Target: Niemann-Pick C1 N-terminal domain-containing protein from Ixodidae.

Target sequence: MEASRATLLLVATLLLGYISHANAARCSMHGFCDTKKKLPCVYNSVPKPVTDQSARAIMKETCGDYFQIHGDSLCCDAAQIKQLANQVKALEGLGLRRCEACYANFQKLLCNMACSPHQGDFLQVVHYDEGPHEVAEIANFYVDYATMRDLYVSCINPRRFVRFAPLSFTICGEDYLNCTMKLWYGALGKRRVGLTSVDVTYEPVTNEAVFIGLREYRPFKDSMYGCNETVSGKTCVCEDCEAVCENTDDAMKPVPLST

Starting minibinder sequence: MLILIEMILKAFEVIKEYGIEPSDADFFFVVTEDEDSALVVHLPSLGGAYLVVVDNGKSYFIKTEEEYEEFLENLKEILKEN

The two are predicted to dock like this:
């Protein structure tokens, strides 16, 4: 009987570890609880279906085949999808679309932060207003270090000082030559920029998990395009991507062009 | 008070009235020491004019580089009045 009790305790422990470590879809935020400030509700439960067909069409335009990849239940609702669409559209004004690889990488980051059905794995609400509703105000976004670095590198590669400087100048202002990864993400995480619904602290993570007490967070991880990669038929120019800077030696080509 | 994204989207509406696509304009975000902010939009297709959207929602259209340099010199006062 002691072996049976030890087996039951082991199973219970594994189930608790599985639930807290499991791939079960869970959110940290869902919907708006302050509609004036467009601040989300704290929401520590399962994703909800997106059934509004207009919102689903906007999501396809904004984030691609997101429902095909992630299913019908997301950590964002129709109103948040409309906000996300405006945020992604505004990336052109931040200069990200000068380099299509950079634009695509940042679009991926924003879409997953706002809507991923696994948002609860990598997004931690650390401050909220306890009024009539729990209104999220500040979150930690745990990101795999290589993912975070690769996105940054794809977007921050200026060749010279011009008034049309890369995203680092737009975000870091006059200190754009000293716009480190930390400063860049620090600026992008400010609500006054508007790419996030709350103030976001981007936390680079090199391990598979971060533990806050008993709560396990797993960093967001995805592959990112290099700025020299062709995305949607466009490749960044040498001015925006040093890796593209011209090498005209045809001997390096594996297959010659047809003439 | 407008945040950067709101200033960008407002600028898109203004330049659309001139038939200008966002890809044909250059955008600069300016933040002062007092946390006041403005979006500067350079418009090469309009002879190098500037559109400035301040965080209170006011817009300024500046046709010459001299006028733009003068605008920048007075920027703190302009932002504080608004």
């Amino acid at each position: 009987m002691e072996a049976s009790r030890a087996t039951l305790l082991l199973v219970a422990t594994l189930l608790l570890g599985y639930i807290s470590h499991a791939n079960a879809a869970r959110c940290s935020m869902h919907g708006f609880c302050d509609t004036k400030k467009k601040l989300p509700c704290v929401y520590n439960s399962v994703p909800k279906p997106v059934t509004d067909q207009s919102a689903r069409a906007i999501m396809k335009e904004t984030c691609g085949d997101y429902f095909q990849i992630h299913g019908d239940s997301l950590c964002c609702d129709a109103a948040q999808i409309k906000q996300l669409a405006n945020q992604v559209k505004a990336l052109e004004g931040l200069g990200l679309r000068r380099c299509e690889a950079c634009y695509a990488n940042f679009q991926k980051l924003l879409c997953n932060m706002a809507c991923s059905p696994h948002q609860g794995d990598f997004l931690q609400v650390v401050h909220y207003d306890e009024g009539p509703h729990e209104v999220a105000e500040i979150a930690n976004f745990y990101v795999d270090y290589a993912t975070m670095r690769d996105l940054y590198v794809s977007c921050i590669n200026p060749r010279r000082f011009v008034r049309f400087a890369p995203l680092s100048f737009t975000i870091c202002g006059e200190d754009y030559l000293n716009c480190t990864m930390k400063l860049w993400y620090g600026a992008l995480g400010k609500r006054r920029v508007g790419l996030t619904s709350v103030d976001v602290t981007y936390e680079p993570v090199t391990n598979e998990a971060v533990f806050i007490g008993l709560r396990e967070y797993r960093p967001f991880k995805d592959s990112m395009y290099g700025c020299n990669e062709t995305v949607s038929g466009k490749t960044c120019v040498c001015e925006d991507c040093e890796a593209v800077c011209e090498n005209t030696d045809d001997a390096m080509k594996p297959v010659p062009l047809s003439t | 008070m407008l945040i950067l994204i709101e200033m960008i989207l407002k600028a898109f509406e203004v330049i659309k009235e001139y038939g200008i696509e966002p890809s044909d304009a250059d955008f600069f975000f300016v933040v002062t020491e007092d946390e006041d902010s403005a979006l500067v939009v350079h418009l090469p297709s309009l002879g190098g004019a500037y559109l400035v959207v301040v965080d209170n929602g006011k817009s300024y259209f500046i046709k010459t580089e001299e006028e733009y340099e003068e605008f920048l010199e007075n920027l703190k006062e302009i932002l504080k009045e608004n």

All structures and outcomes here are computed predictions, and none has been tested experimentally.

## Step 1: Positions 5 and 8

Replacing the binder's Ile5 with Tyr and Ile8 with Val, both in its first helix, was expected to reduce affinity greatly. Ile5 had rested against target Ala90, Gly194 and Leu195, and Ile8 against target Ala90, Gly93 and Leu94. The variant could not be placed reliably, so crowding by tyrosine was only a possible cause. The starting sequence remained the working design.

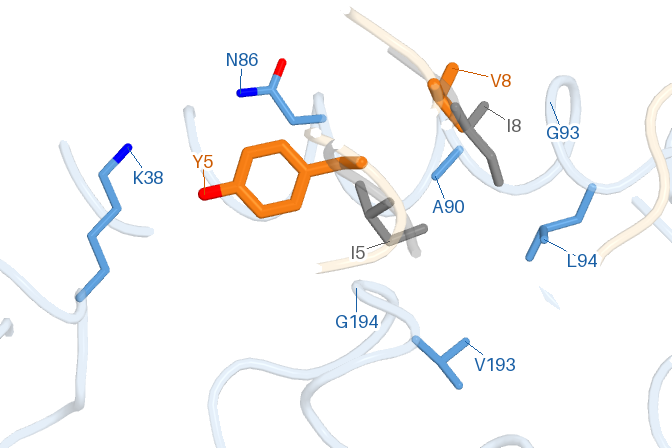
Ile5 to Tyr and Ile8 to Val near target Ala90 and Gly93, with old side chains gray, new ones orange and target residues blue. Here and below, any dashes link polar atoms that lie close in one sampled model; only those that persist from model to model count as bonds in the text.

## Step 2: Positions 4 and 9

Leu4 to Met and Leu9 to Tyr, in the same helix, were expected to reduce affinity sharply. Leu4 had touched target Val193 and formed a backbone hydrogen bond with Arg192, while Leu9 had met target Asn86 and Lys89. No dependable binding mode emerged to explain the loss, and both leucines stayed.

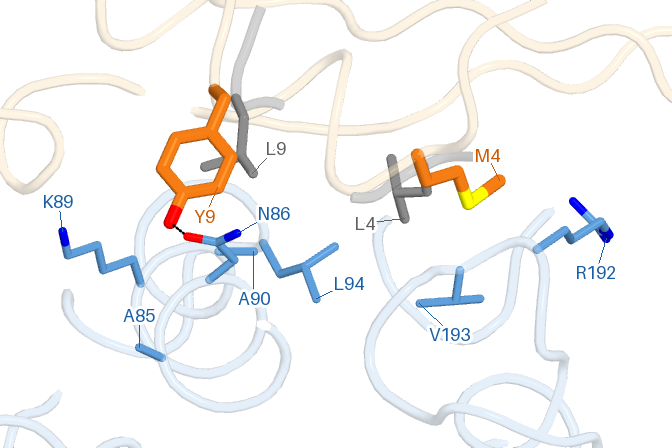
Leu4 to Met and Leu9 to Tyr, with target Asn86, Lys89, Arg192 and Val193.

## Step 3: Positions 5 and 29

Ile5 to Val in the helix and Phe29 to Trp in the first strand were together expected to enhance affinity greatly. Valine preserved the packing against target Ala90, Gly194 and Leu195 and the backbone hydrogen bond to Val193. Phe29 had only grazed target Thr170, whereas the larger tryptophan reached target Arg192 and Val193. That added surface may have helped, although the replacements were not separated. Both entered the working design.

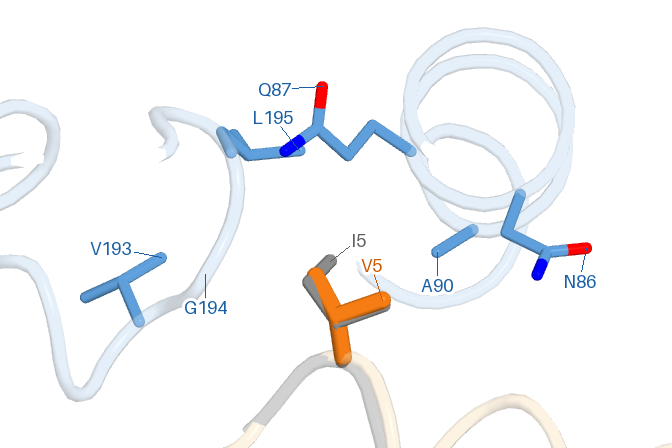
Ile5 to Val beside target Ala90, Gly194 and Leu195.

## Step 4: Positions 4 and 50

With Leu4 to Lys and, in the third strand, Tyr50 to Ala, a large reduction in affinity was expected. Lys4 only brushed target Arg192 and Val193, losing leucine's backbone hydrogen bond, and the binder shifted. Lysine may have been unwelcome beside the positive arginine. Position 50 made no lasting target contact, but losing its ring could have disturbed the binder's fold. Neither replacement was kept.

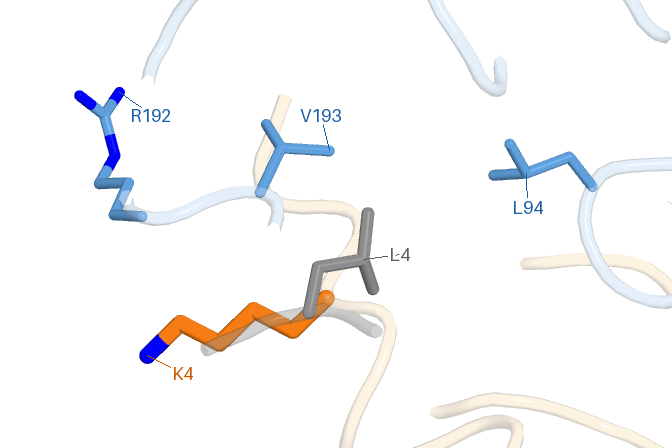
Leu4 to Lys near target Leu94, Arg192 and Val193.

## Step 5: Positions 3 and 14

Ile3 to Asn in the opening loop, paired with Val14 to Ile in the helix, was expected to enhance affinity. Asn3 retained contact with target Arg192 and Gly194 and added Val193, to which binder Leu4 gained a backbone hydrogen bond. Position 14 had no persistent target contact either way. Better backbone pairing was a plausible reason, and both replacements were carried forward.

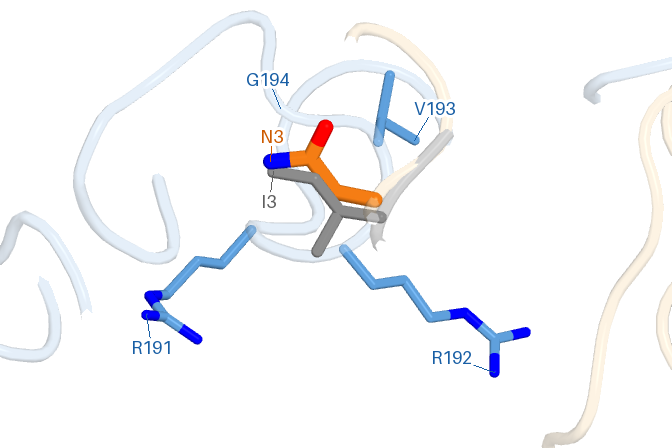
Ile3 to Asn alongside target Arg192, Val193 and Gly194.

## Step 6: Positions 12, 27 and 28

This step combined Phe12 to Trp in the helix with Phe27 to His and Phe28 to Trp in the first strand, and was expected to reduce affinity substantially. Position 12 kept target Lys89 but traded Gly93 for Glu92. Position 27 lost target Gly93, and position 28 exchanged packing against target Phe164 for glancing contacts. Binder Trp29 also left target Arg192 and Val193. The bulkier rings may have fitted poorly, and the set was dropped.

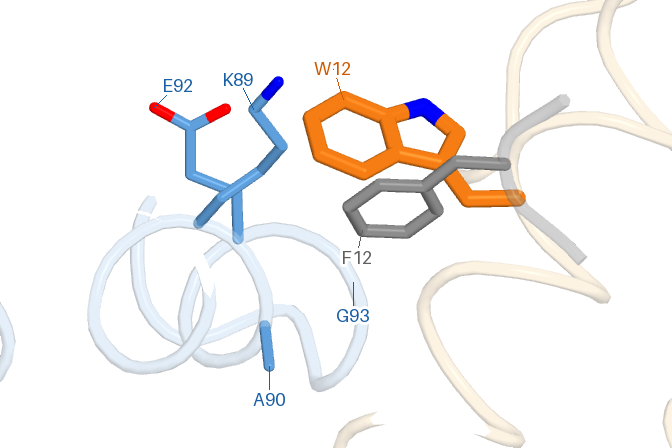
Phe12 to Trp near target Lys89, Glu92 and Gly93.

## Step 7: Positions 22, 27 and 55

Two loop replacements, Pro22 to Arg and Asp55 to Glu, accompanied Phe27 to His, and the combination was expected to enhance affinity. Where proline had simply touched target Glu92, arginine formed a salt bridge, despite lying near the target's positive Lys89 and Arg97. Position 27 moved from target Gly93 to Phe164, while position 55 stayed out of steady contact.

Binder Phe28 switched from target Phe164 to Gly93 and Leu167, Leu4 gained target Ile171, and Trp29 lost target Arg192 and Val193. The charge pair and rearranged packing could both have contributed. All three replacements joined the working design.

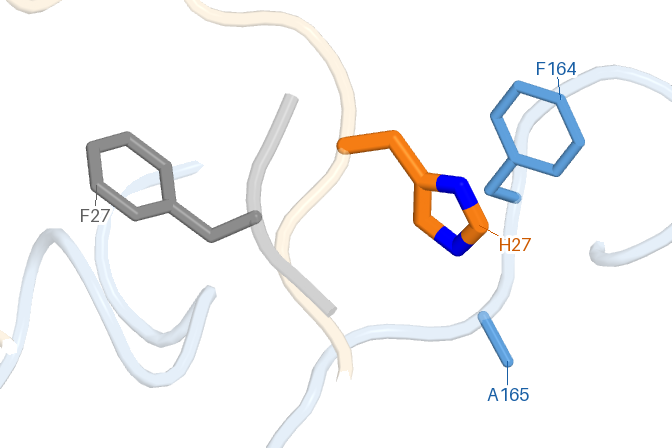
Phe27 to His near target Phe164 and Ala165, with the old binder overlaid on the new pose.

## Step 8: Positions 9, 12 and 28

Leu9 to Phe, Phe12 to Leu and Phe28 to Tyr were expected to reduce affinity severely. The original residues had together covered the target helix at Asn86, Lys89, Glu92 and Gly93, with Phe28 also reaching target Leu167. The variant's placement was too uncertain to assign a cause, and it was set aside.

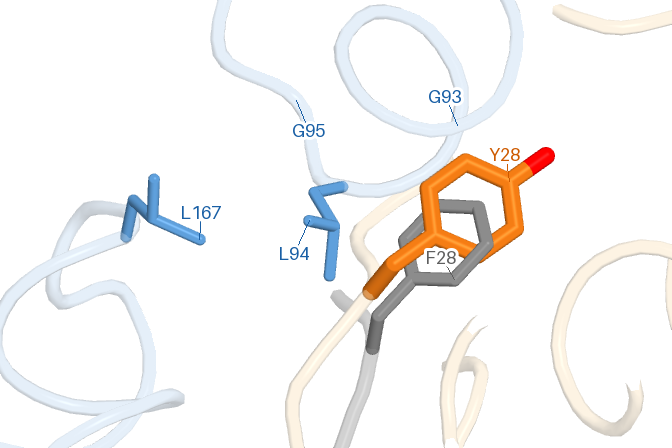
Phe28 to Tyr with target Gly93, Leu94 and Leu167.

## Step 9: Positions 12 and 22

For Phe12 to Gln with Arg22 to Trp, the expectation was much reduced affinity. Phenylalanine had lain across target Lys89, Glu92 and Gly93, but glutamine scarcely reached Gly93. Trp22 touched that glycine yet could not replace the salt bridge to target Glu92. Losing both a broad hydrophobic face and a charge pair probably weakened this patch, and the working design stood.

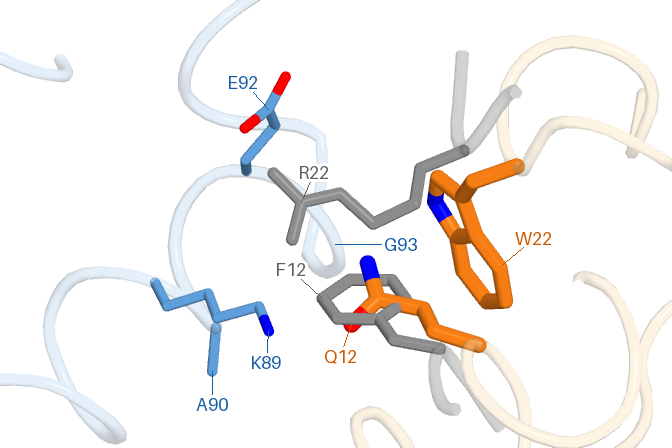
Arg22 to Trp and Phe12 to Gln around target Lys89, Glu92 and Gly93.

## Step 10: Positions 28 and 43

Phe28 to Tyr, with Leu43 to Val in the second strand, was expected to reduce affinity greatly. The ring at 28 left target Gly93 and Leu167 for Arg163 and Phe164, perhaps because its new hydroxyl suited the nonpolar site poorly. Position 43 had no stable target contact, though a smaller residue might have loosened the fold. Neither was retained.

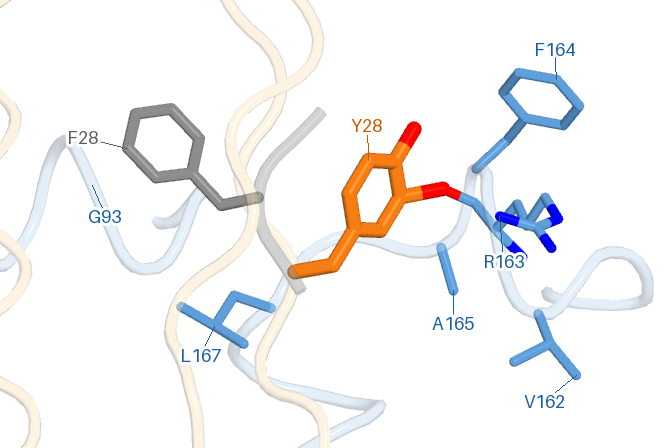
Phe28 to Tyr among target Gly93, Arg163, Phe164 and Leu167.

## Step 11: Positions 3 and 8

Asn3 to Glu and Ile8 to Arg brought a large expected reduction in affinity and were discarded. No reliable complex was predicted. Ile8 had occupied the nonpolar surface of target Ala90, Gly93 and Leu94, where burying a charge would probably be costly, though Glu3 could also have contributed.

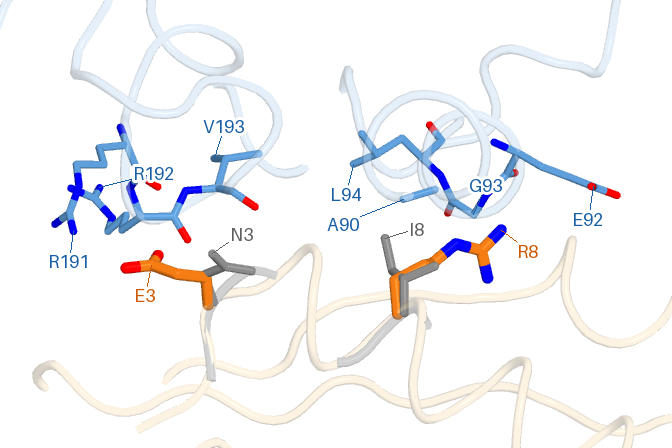
Ile8 to Arg and Asn3 to Glu, overlaid on the earlier pose near target Ala90, Leu94 and Arg192.

## Step 12: Positions 3 and 8 again

Asn3 to Asp and Ile8 to Val were expected to reduce affinity. Asp3 kept the contacts with target Arg192, Val193 and Gly194, but formed no salt bridge. Val8 held target Ala90 and lost Gly93 and Leu94, suggesting that it was too short to span the patch. The working design was unchanged.

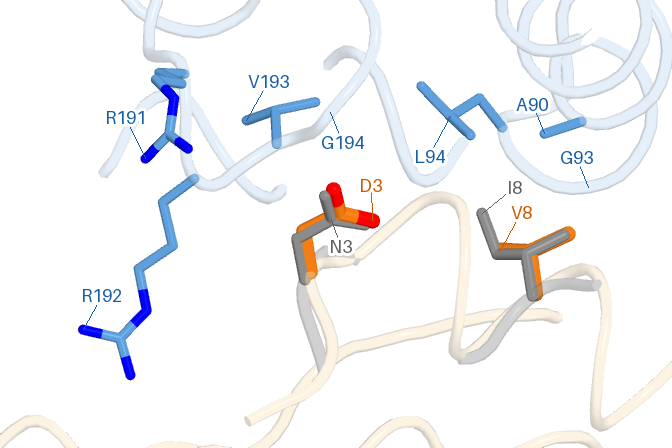
Asn3 to Asp and Ile8 to Val with target Ala90, Leu94 and Arg192.

## Step 13: Positions 5, 26 and 27

Val5 to Tyr came with Asp26 to Phe and His27 to Met in the first strand, and affinity was expected to fall steeply. Asp26 had skimmed target Phe164, and His27 had leaned against it. As in step 1, a variant carrying Tyr5 had no trustworthy placement, hinting at limited room beside target Ala90 and Gly194. None of the three was adopted.

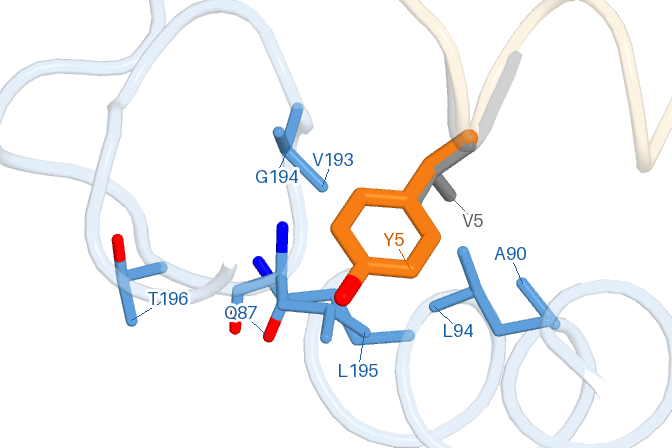
Val5 to Tyr, overlaid on the earlier pose beside target Ala90, Gly194 and Leu195.

## Step 14: Positions 22, 27 and 28

The reversions Arg22 to Pro and His27 to Phe, plus Phe28 to Tyr, were expected to reduce affinity. The salt bridge to target Glu92 disappeared, Tyr28 only grazed target Arg163, and binder Leu4 lost target Leu167 and Ile171. Phe27 returned to target Gly93 and Trp29 to target Arg192 and Val193, apparently without compensating. The variant was not taken further.

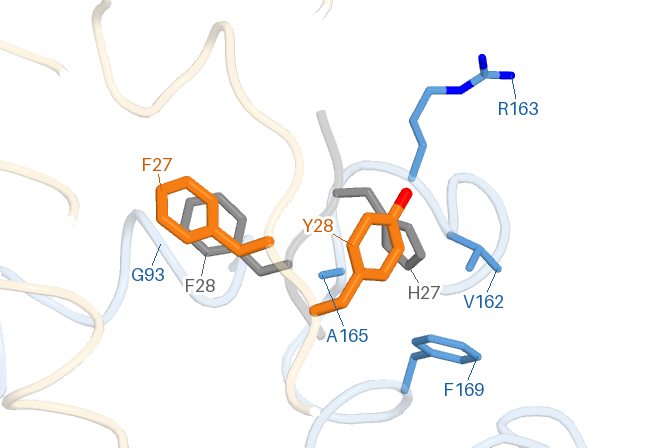
Phe28 to Tyr and His27 to Phe near target Gly93 and Arg163, with the old binder overlaid on the new pose.

## Step 15: Positions 23, 27 and 28

When Ser23 to Glu in the loop accompanied His27 to Phe and Phe28 to Tyr, reduced affinity was expected. Position 23 lost its faint contact with target Glu92, and Phe27 met target Gly93. Tyr28 settled on target Phe164, again away from Leu167. Binder Trp29 gained contacts, but Leu4 lost target Ile171. This arrangement seemed less favorable even with Arg22 present, and it was not kept.

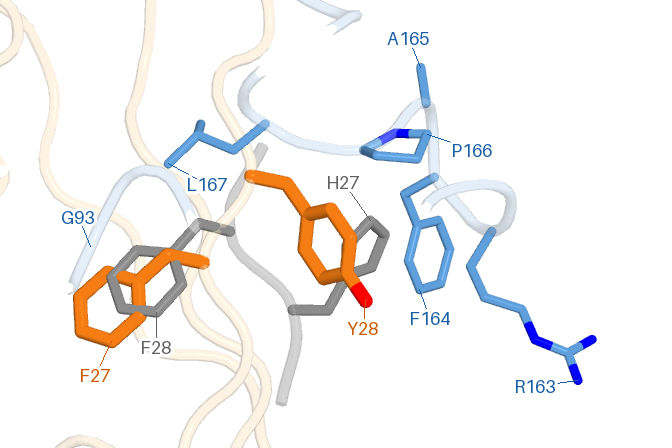
Phe28 to Tyr and His27 to Phe around target Gly93, Phe164 and Leu167.

## Step 16: Positions 9, 27 and 28

Leu9 to Phe, His27 to Ile and Phe28 to Leu were expected to reduce affinity sharply. Phe9 still met target Asn86 and Lys89, but Ile27 and Leu28 made only marginal contacts. The binder shifted, and Leu4 lost target Leu167 and Ile171. A new salt bridge from binder Glu35 to target Arg192 apparently could not offset the lost packing, so the working design stayed.

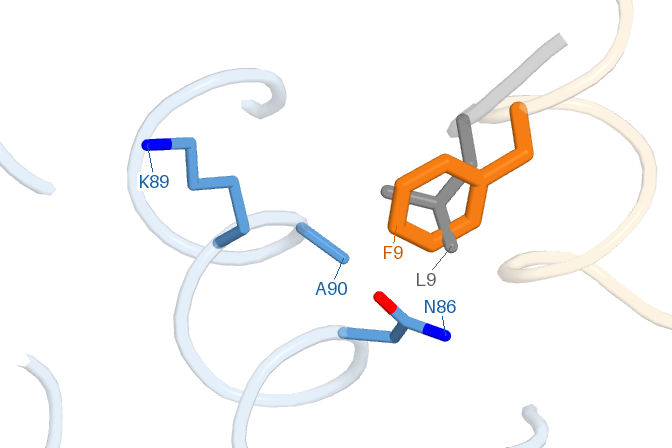
Leu9 to Phe beside target Asn86, Lys89 and Ala90.

## Step 17: Positions 4, 29 and 30

Leu4 to Trp, with Trp29 to Ile and Val30 to Lys in the first strand, was expected to reduce affinity greatly. Trp4 kept the backbone hydrogen bonds but exchanged target Leu167 and Ile171 for Leu94. Positions 29 and 30 had only brushed target Leu167. Ile29 now met target Phe164 and Phe169, while Lys30 approached target Arg192. Charge repulsion and displaced packing were both plausible causes, and the set was dropped.

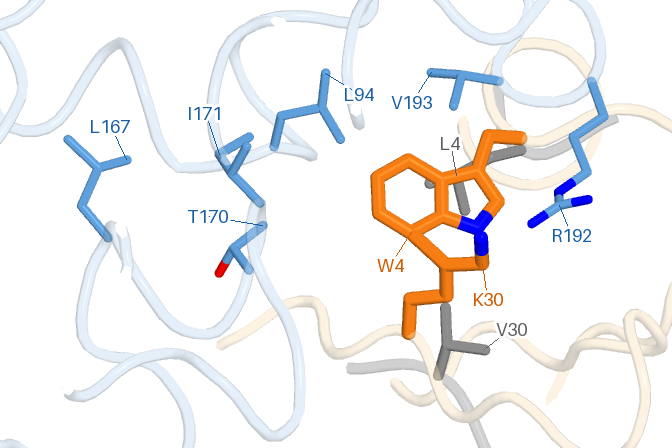
Leu4 to Trp and Val30 to Lys near target Leu94, Leu167, Ile171 and Arg192.

## The resulting design

The best design came from step 7 and was expected to have greatly enhanced affinity over the start. It carried Ile3 to Asn, Ile5 to Val, Val14 to Ile, Pro22 to Arg, Phe27 to His, Phe29 to Trp and Asp55 to Glu.

Final sequence: MLNLVEMILKAFEIIKEYGIERSDADHFWVVTEDEDSALVVHLPSLGGAYLVVVENGKSYFIKTEEEYEEFLENLKEILKEN

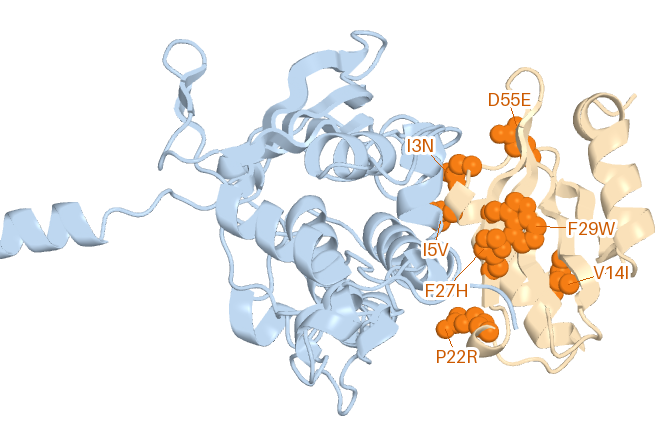
The final complex, with the target pale blue, the binder pale orange and side chains that differ from the start as orange spheres.

Because replacements always came in groups, preferences at single positions remained inferences. Along target Arg192 to Leu195, the predictions favored Asn3 and backbone pairing through Leu4 and a compact Val5, with the leucine also reaching target Leu167 and Ile171. Against the target helix from Asn86 to Leu94, they favored hydrophobic Ile8, Leu9 and Phe12, with Arg22 pairing with target Glu92. On the binder's strand, they favored rings: His27 against target Phe164, and Phe28 against target Gly93 and Leu167.

The predictions disfavored variants with tyrosine at 5, a shorter or charged residue at 8, aromatics at 9, lysine near target Arg192, or any tested replacement of Leu4, Phe12 or Phe28.